# Side-chain replacements in a minibinder against archaeal ribosomal protein L35ae

Target, archaeal 50S ribosomal protein L35ae (possibly a single domain): MKGRIQAFRQSRRVSNPRYAVVKPSIEGNYIGRKVVYTTLTGKKIAGKVRKNHGNALLVCFSHGLPGLALGSDVEFMPSSKAK

Starting minibinder, 94 residues: GKLVTVKAVFKAGGKTYPVEVVLDAESEEFFDNLFVEMLDEIDEQVKDEEELEELDEQIFKVVDEAEEKKKEEGLSAEQVAELVEELSEEIANG

The site lay across strands and loops of the target and was rich in basic residues. Binder helix 1 faced target Lys34, Lys48, Arg50 and Cys60 to Ser62, while helix 2 reached target Arg9, Arg18, Tyr19, Arg50 and Lys51. All structures and binding outcomes were computed, and none was measured. Each round modified the incumbent, the best design up to that point, and was judged against it.

## Both helices along the basic surface

Round 1 introduced p.Val36Tyr in helix 1, where valine only grazed target Ala46, Gly47 and Lys48. With this replacement, the predicted hold of the binder on the target tightened, and the variant became the incumbent. Tyr36 packed against target Lys34 and Lys48 and hydrogen-bonded to the Gly32 backbone. Its longer reach probably engaged surface that valine had left unused.

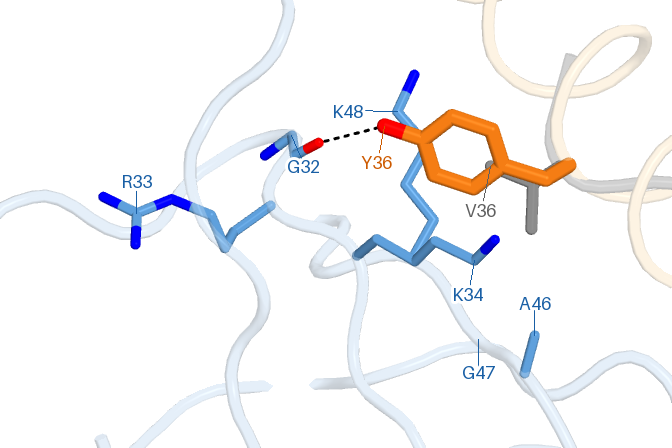
Binder p.Val36Tyr near target Gly32, Lys34 and Lys48, with the old side chain gray, the new one orange and target residues blue. Only one of the repeated predictions is pictured each time, with dashes for its possible hydrogen bonds; some don't hold up in repeat predictions, and the text doesn't count them.

Round 2 tested p.Glu37Ala/p.Phe60Leu. Glu37 in helix 1 had no persistent partner, whereas Phe60 in helix 2 rested on target Arg18, Tyr19 and Cys60. The computed call was far worse, and the variant could not be placed reliably. Loss of the broad aromatic face was the likelier cause, although the replacements were not tested separately.

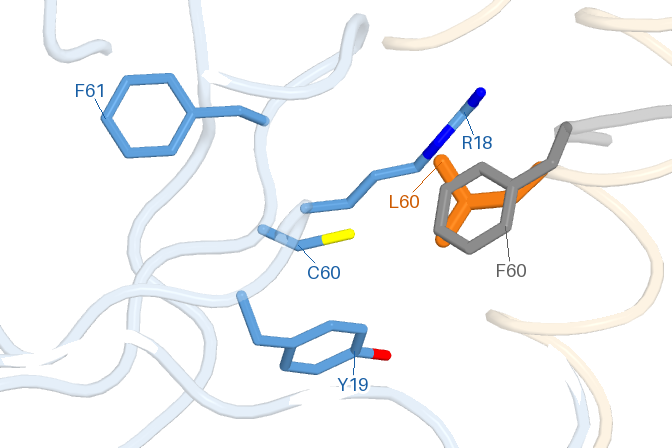
Binder p.Phe60Leu beside target Arg18, Tyr19 and Cys60.

In round 3, p.Asp64Tyr replaced a helix 2 aspartate salt-bridged to target Arg18. The outcome was a large loss of predicted binding. No dependable complex emerged, plausibly because a neutral ring could not stand in for the charge pair.

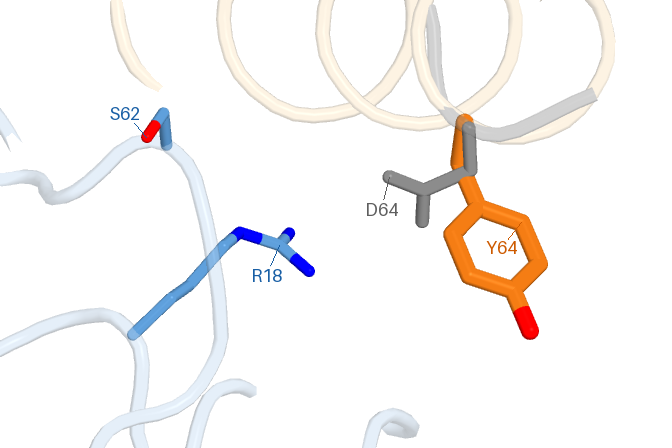
Binder p.Asp64Tyr with target Arg18 and Ser62.

Round 4 made p.Asp43Tyr in helix 1, where aspartate formed salt bridges to target Lys48 and Arg50. With tyrosine there, the modelled hold loosened. Tyr43 lay against both residues and hydrogen-bonded to Arg50, which also gained contacts with binder Glu49 and Leu52. These apparently did not repay the loss of the carboxylate.

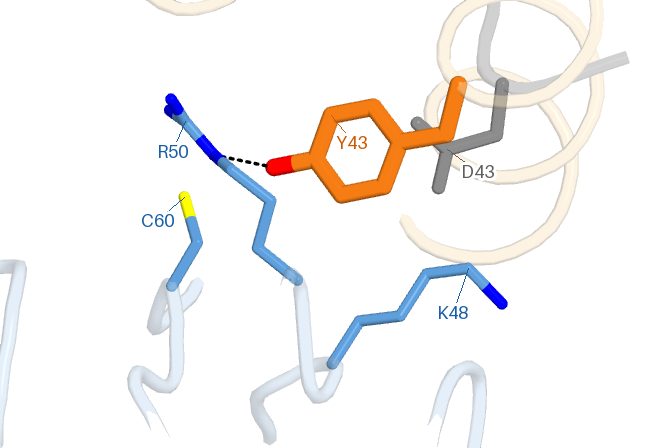
Binder p.Asp43Tyr beside target Lys48 and Arg50.

Round 5 tested p.Asp40Tyr/p.Leu52Trp. Asp40 in helix 1 was ion-paired with target Lys48, and Leu52 in helix 2 brushed target Arg50. The predicted call was far worse, with no reliable binding mode. A lost salt bridge, excess bulk or both could have been responsible.

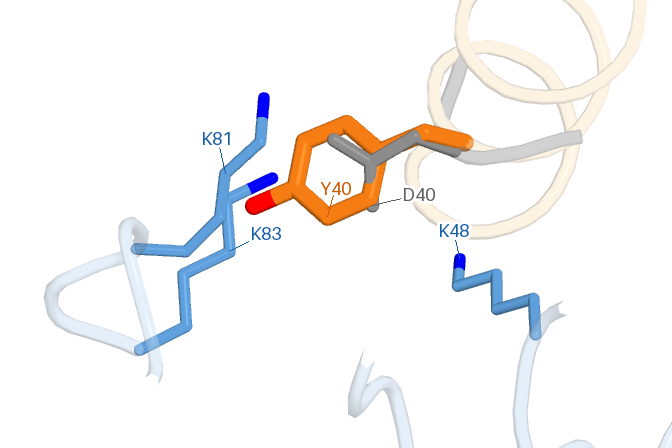
Binder p.Asp40Tyr, overlaid on the earlier design's pose, near target Lys48, Lys81 and Lys83.

## Helix 1 opposite target Lys48, Cys60 and Ser62

Round 6 introduced p.Phe35Asn, replacing a ring that lay against target Cys60, Phe61 and Ser62. The outcome was a large gain in predicted binding, and Asn35 joined Tyr36 in the incumbent. Asparagine sat against target Ser62 and hydrogen-bonded to its backbone. The binder also shifted: its Asp32 left target Ala46 for Lys43 and His63, and its Tyr36 traded the bond to target Gly32 for packing against Ala46. A compact amide able to pair with the backbone seemingly suited this spot better than a ring, and the repositioning may have added to the benefit.

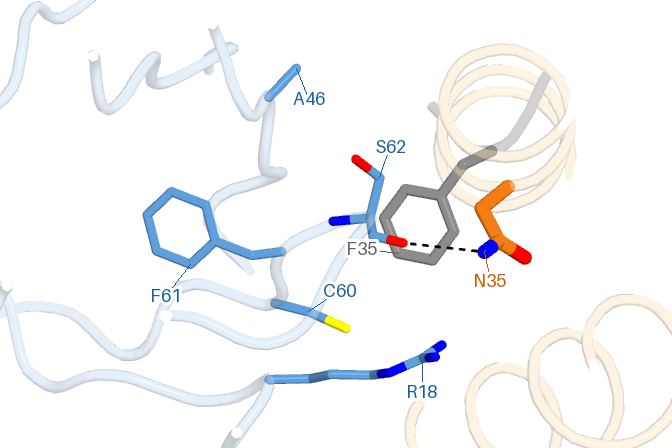
Binder p.Phe35Asn with target Cys60, Phe61 and Ser62.

In round 7, p.Leu39Trp replaced a leucine that touched target Cys60 and hydrogen-bonded through its own backbone to target Arg50. With tryptophan, the predicted hold loosened sharply. No trustworthy pose was obtained, suggesting that the indole was too large for the space.

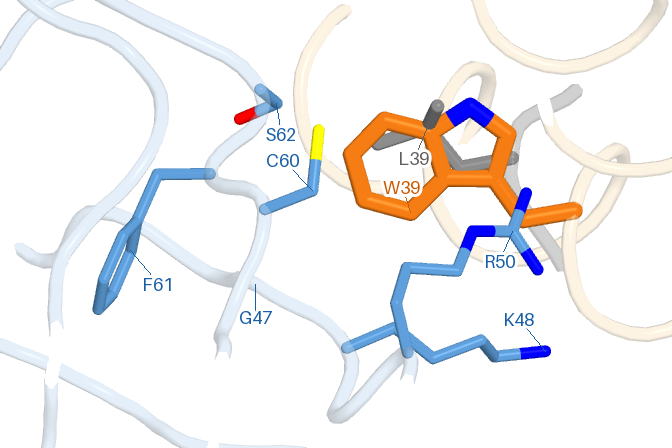
Binder p.Leu39Trp among target Lys48, Arg50 and Cys60.

Round 8 tested p.Asp32Ser/p.Asp40Trp. Asp32 paired with target Lys43 and touched His63, while Asp40 paired with target Lys48. The computed call was far worse. Ser32 hydrogen-bonded to target Ser62, and Trp40 lay against target Gly32, Lys48 and Lys81, but the binder moved and its Asn35 lost the bond to the Ser62 backbone. New salt bridges elsewhere apparently did not compensate, although neither replacement could be blamed individually.

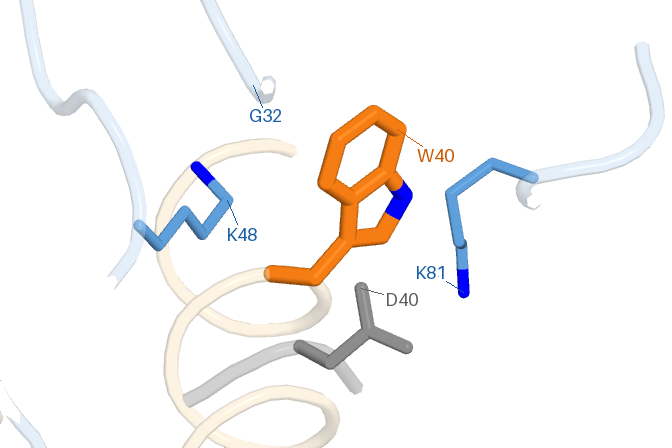
Binder p.Asp40Trp near target Gly32, Lys48 and Lys81.

## Helix 2 opposite target Arg9, Arg18 and Tyr19

Round 9 examined p.Asp56Tyr/p.Phe60Tyr. Asp56 hydrogen-bonded to target Tyr19, touched Cys60 and paired with Arg50; Phe60 rested on target Arg18, Cys60 and Ser62. The outcome was a large loss of predicted binding, and the complex could not be modelled with confidence. Removing so well-connected an aspartate was a plausible cause, but the added hydroxyl at position 60 may also have mattered.

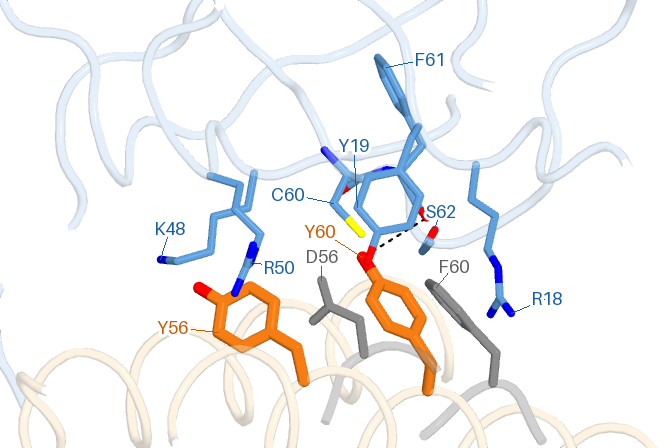
Binder p.Asp56Tyr/p.Phe60Tyr with target Arg18, Tyr19, Arg50 and Cys60.

In round 10, p.Glu53Trp replaced the glutamate paired with target Arg9. With this change, the modelled hold loosened greatly. The variant had no reliable placement, consistent with a need for negative charge here.

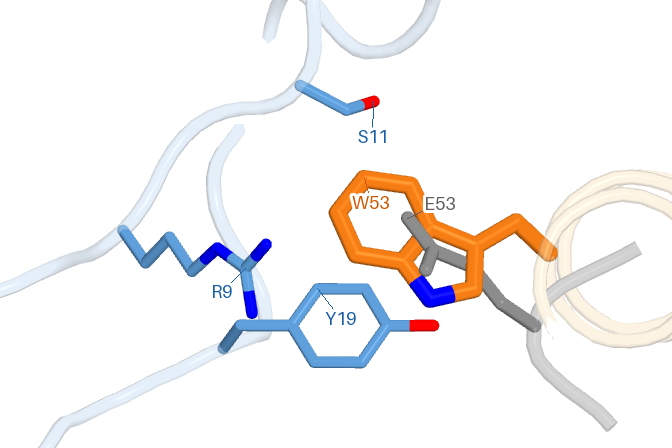
Binder p.Glu53Trp near target Arg9, Ser11 and Tyr19.

Round 11 altered the same partner of target Arg9 with p.Glu53Arg. The predicted call was far worse. Arg53 only skimmed target Arg9 and Tyr19, and binder Asp32 lost its salt bridge to target Lys43. Since both an aromatic and a basic side chain had fared poorly, the glutamate's charge was probably what mattered.

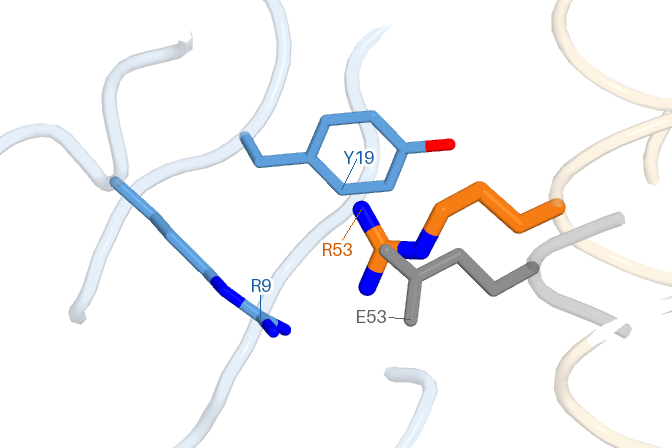
Binder p.Glu53Arg beside target Arg9 and Tyr19.

## The surface around target Arg50 and Ser62

Round 12 tested p.Asp43Ser/p.Glu49Met. Asp43 now touched target Lys48 and paired with Arg50, while Glu49 in helix 2 lay against target Lys51. The outcome was a large loss of computed binding, with no dependable pose. Round 4 pointed to Asp43 as a likely contributor, but a cost from methionine could not be excluded.

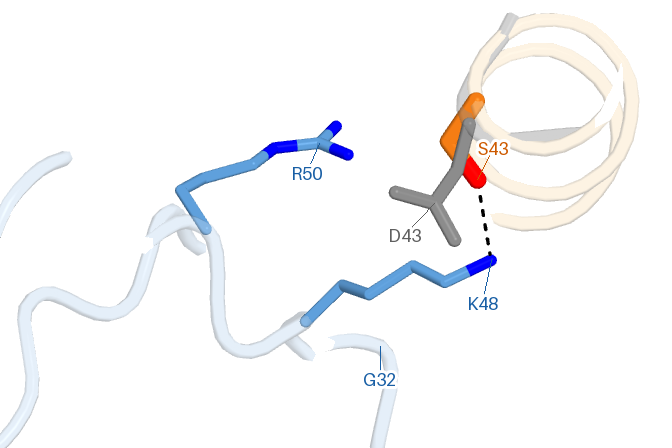
Binder p.Asp43Ser with target Gly32, Lys48 and Arg50.

Round 13 applied p.Leu39Lys to the leucine contacting target Cys60 and Arg50. With lysine, the predicted hold loosened markedly. Lys39 lay against target Lys48 instead, and binder Asp32 and Asn35 lost their respective bonds to target Lys43 and Ser62. Together with round 7, this suggested a need for a moderately sized nonpolar side chain.

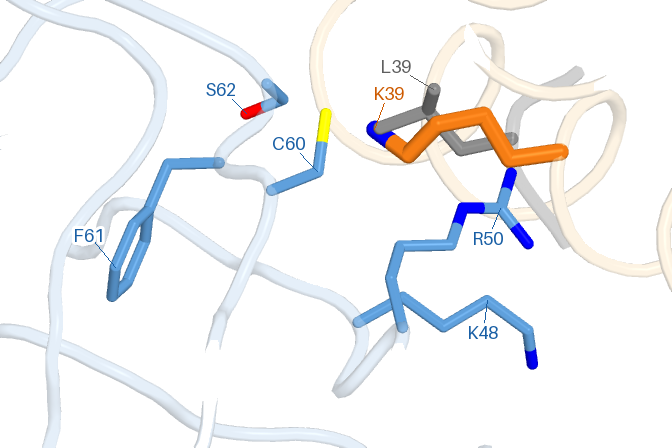
Binder p.Leu39Lys among target Lys48, Arg50 and Cys60.

Round 14 introduced p.Glu26Asp/p.Glu49Arg. Glu26, in a binder loop, made no lasting contact, and Glu49 touched target Lys51. The computed call was better, and both replacements entered the incumbent. Asp26 remained without a steady partner. Arg49 packed against target Ile31 and hydrogen-bonded to the backbone of target Arg50 despite the nearby like charge, and binder Leu39 gained packing on that arginine. The long side chain's new contacts may have outweighed the repulsion, although its effect was not isolated from that of Asp26.

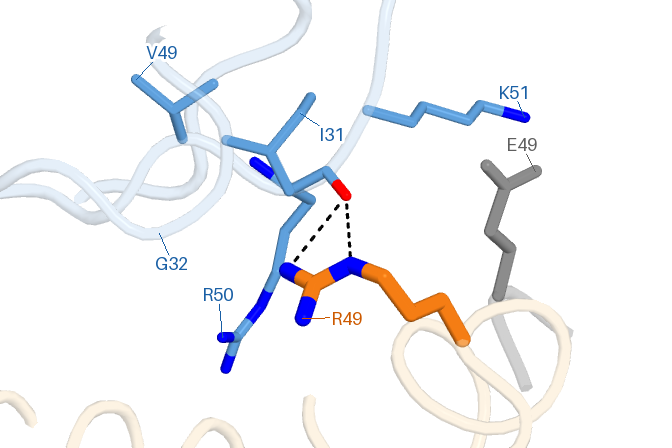
Binder p.Glu49Arg near target Ile31, Arg50 and Lys51.

In round 15, p.Asn35Leu replaced the asparagine bonded to the backbone of target Ser62. The outcome was a loss of predicted binding. Leu35 still touched Ser62, but its side chain could not hydrogen-bond. Given the similar size of leucine and asparagine, the amide itself appeared to contribute.

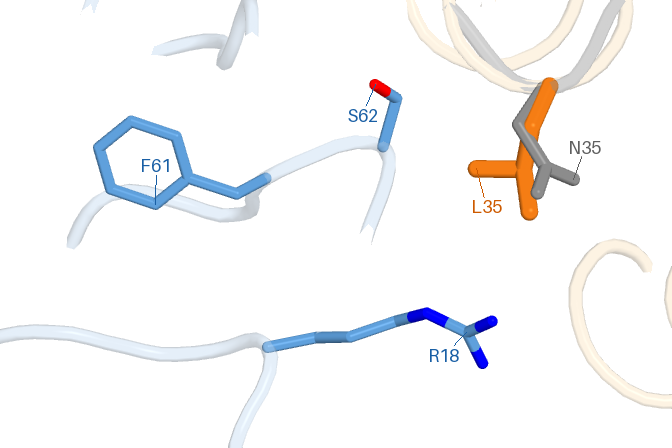
Binder p.Asn35Leu beside target Arg18, Phe61 and Ser62.

Round 16 made p.Leu52Phe, where leucine now rested on target Arg50. With phenylalanine, the modelled hold loosened severely, and no credible arrangement was found. The rigid ring may have crowded an arginine on which several binder residues converged.

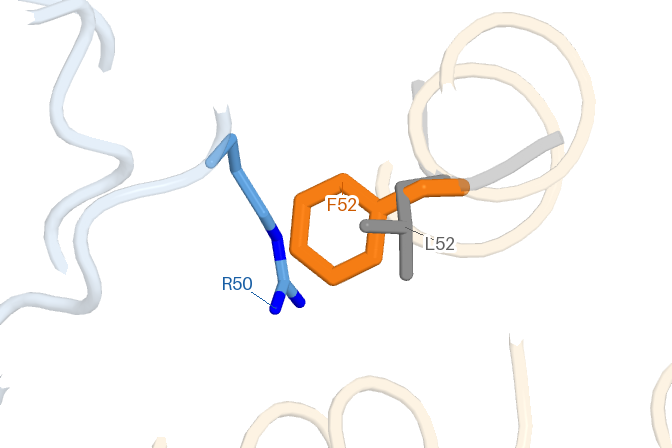
Binder p.Leu52Phe, overlaid on the earlier design's pose, beside target Arg50.

Round 17 tested p.Asn35Tyr at the asparagine that touched and hydrogen-bonded to target Ser62. The predicted call was far worse, and the binder could not be positioned with confidence. As with the original phenylalanine, an aromatic ring seemed too bulky for this position.

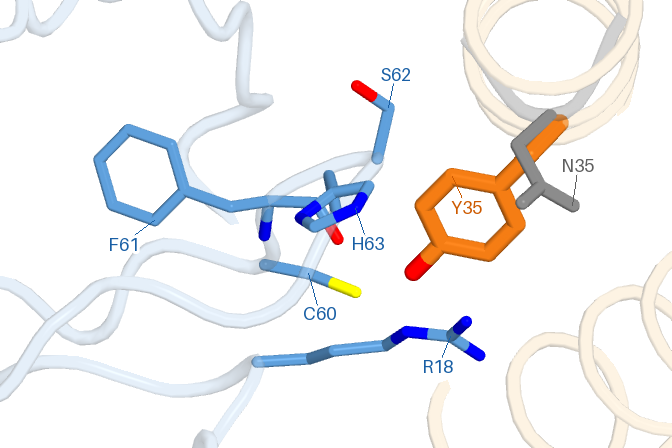
Binder p.Asn35Tyr, overlaid on the earlier design's pose, near target Cys60, Phe61, Ser62 and His63.

## The interface as a whole

The best design, from round 14, carried p.Glu26Asp/p.Phe35Asn/p.Val36Tyr/p.Glu49Arg. It was predicted to bind far better than the starting design, and its interface was modelled with confidence.

Its sequence: GKLVTVKAVFKAGGKTYPVEVVLDADSEEFFDNLNYEMLDEIDEQVKDREELEELDEQIFKVVDEAEEKKKEEGLSAEQVAELVEELSEEIANG

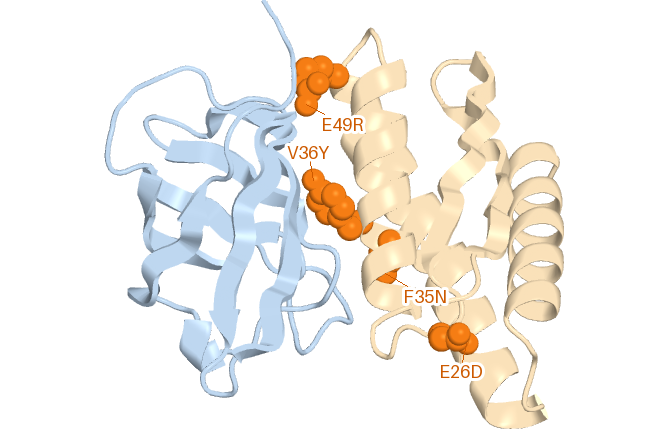
The whole final complex, with the target pale blue, the binder pale orange and side chains that differ from the start as orange spheres.

The predictions favored acidic side chains opposite the target's basic residues: binder Asp32 with target Lys43, Asp40 with Lys48, Asp43 and Asp56 with Arg50, Glu53 with Arg9, and Asp64 with Arg18. Single replacements supported this at positions 43, 53 and 64, whereas the others were changed only in combinations. Amid these charges, the models preferred binder Leu39 against target Cys60, Leu52 against Arg50 and, less certainly, Phe60 against Arg18 and Cys60.

Predicted gains came with a small polar amide at binder position 35 for the backbone of target Ser62, tyrosine at 36 against target Lys34 and Ala46 to Lys48, and probably arginine at 49 reaching target Ile31 and the Arg50 backbone. The predictions disfavored exchanging the paired acids for aromatics, placing positive charge at 39 or 53, and putting rings at 35, 39 or 52. An added ring helped only at position 36, where the original side chain had scarcely reached the target.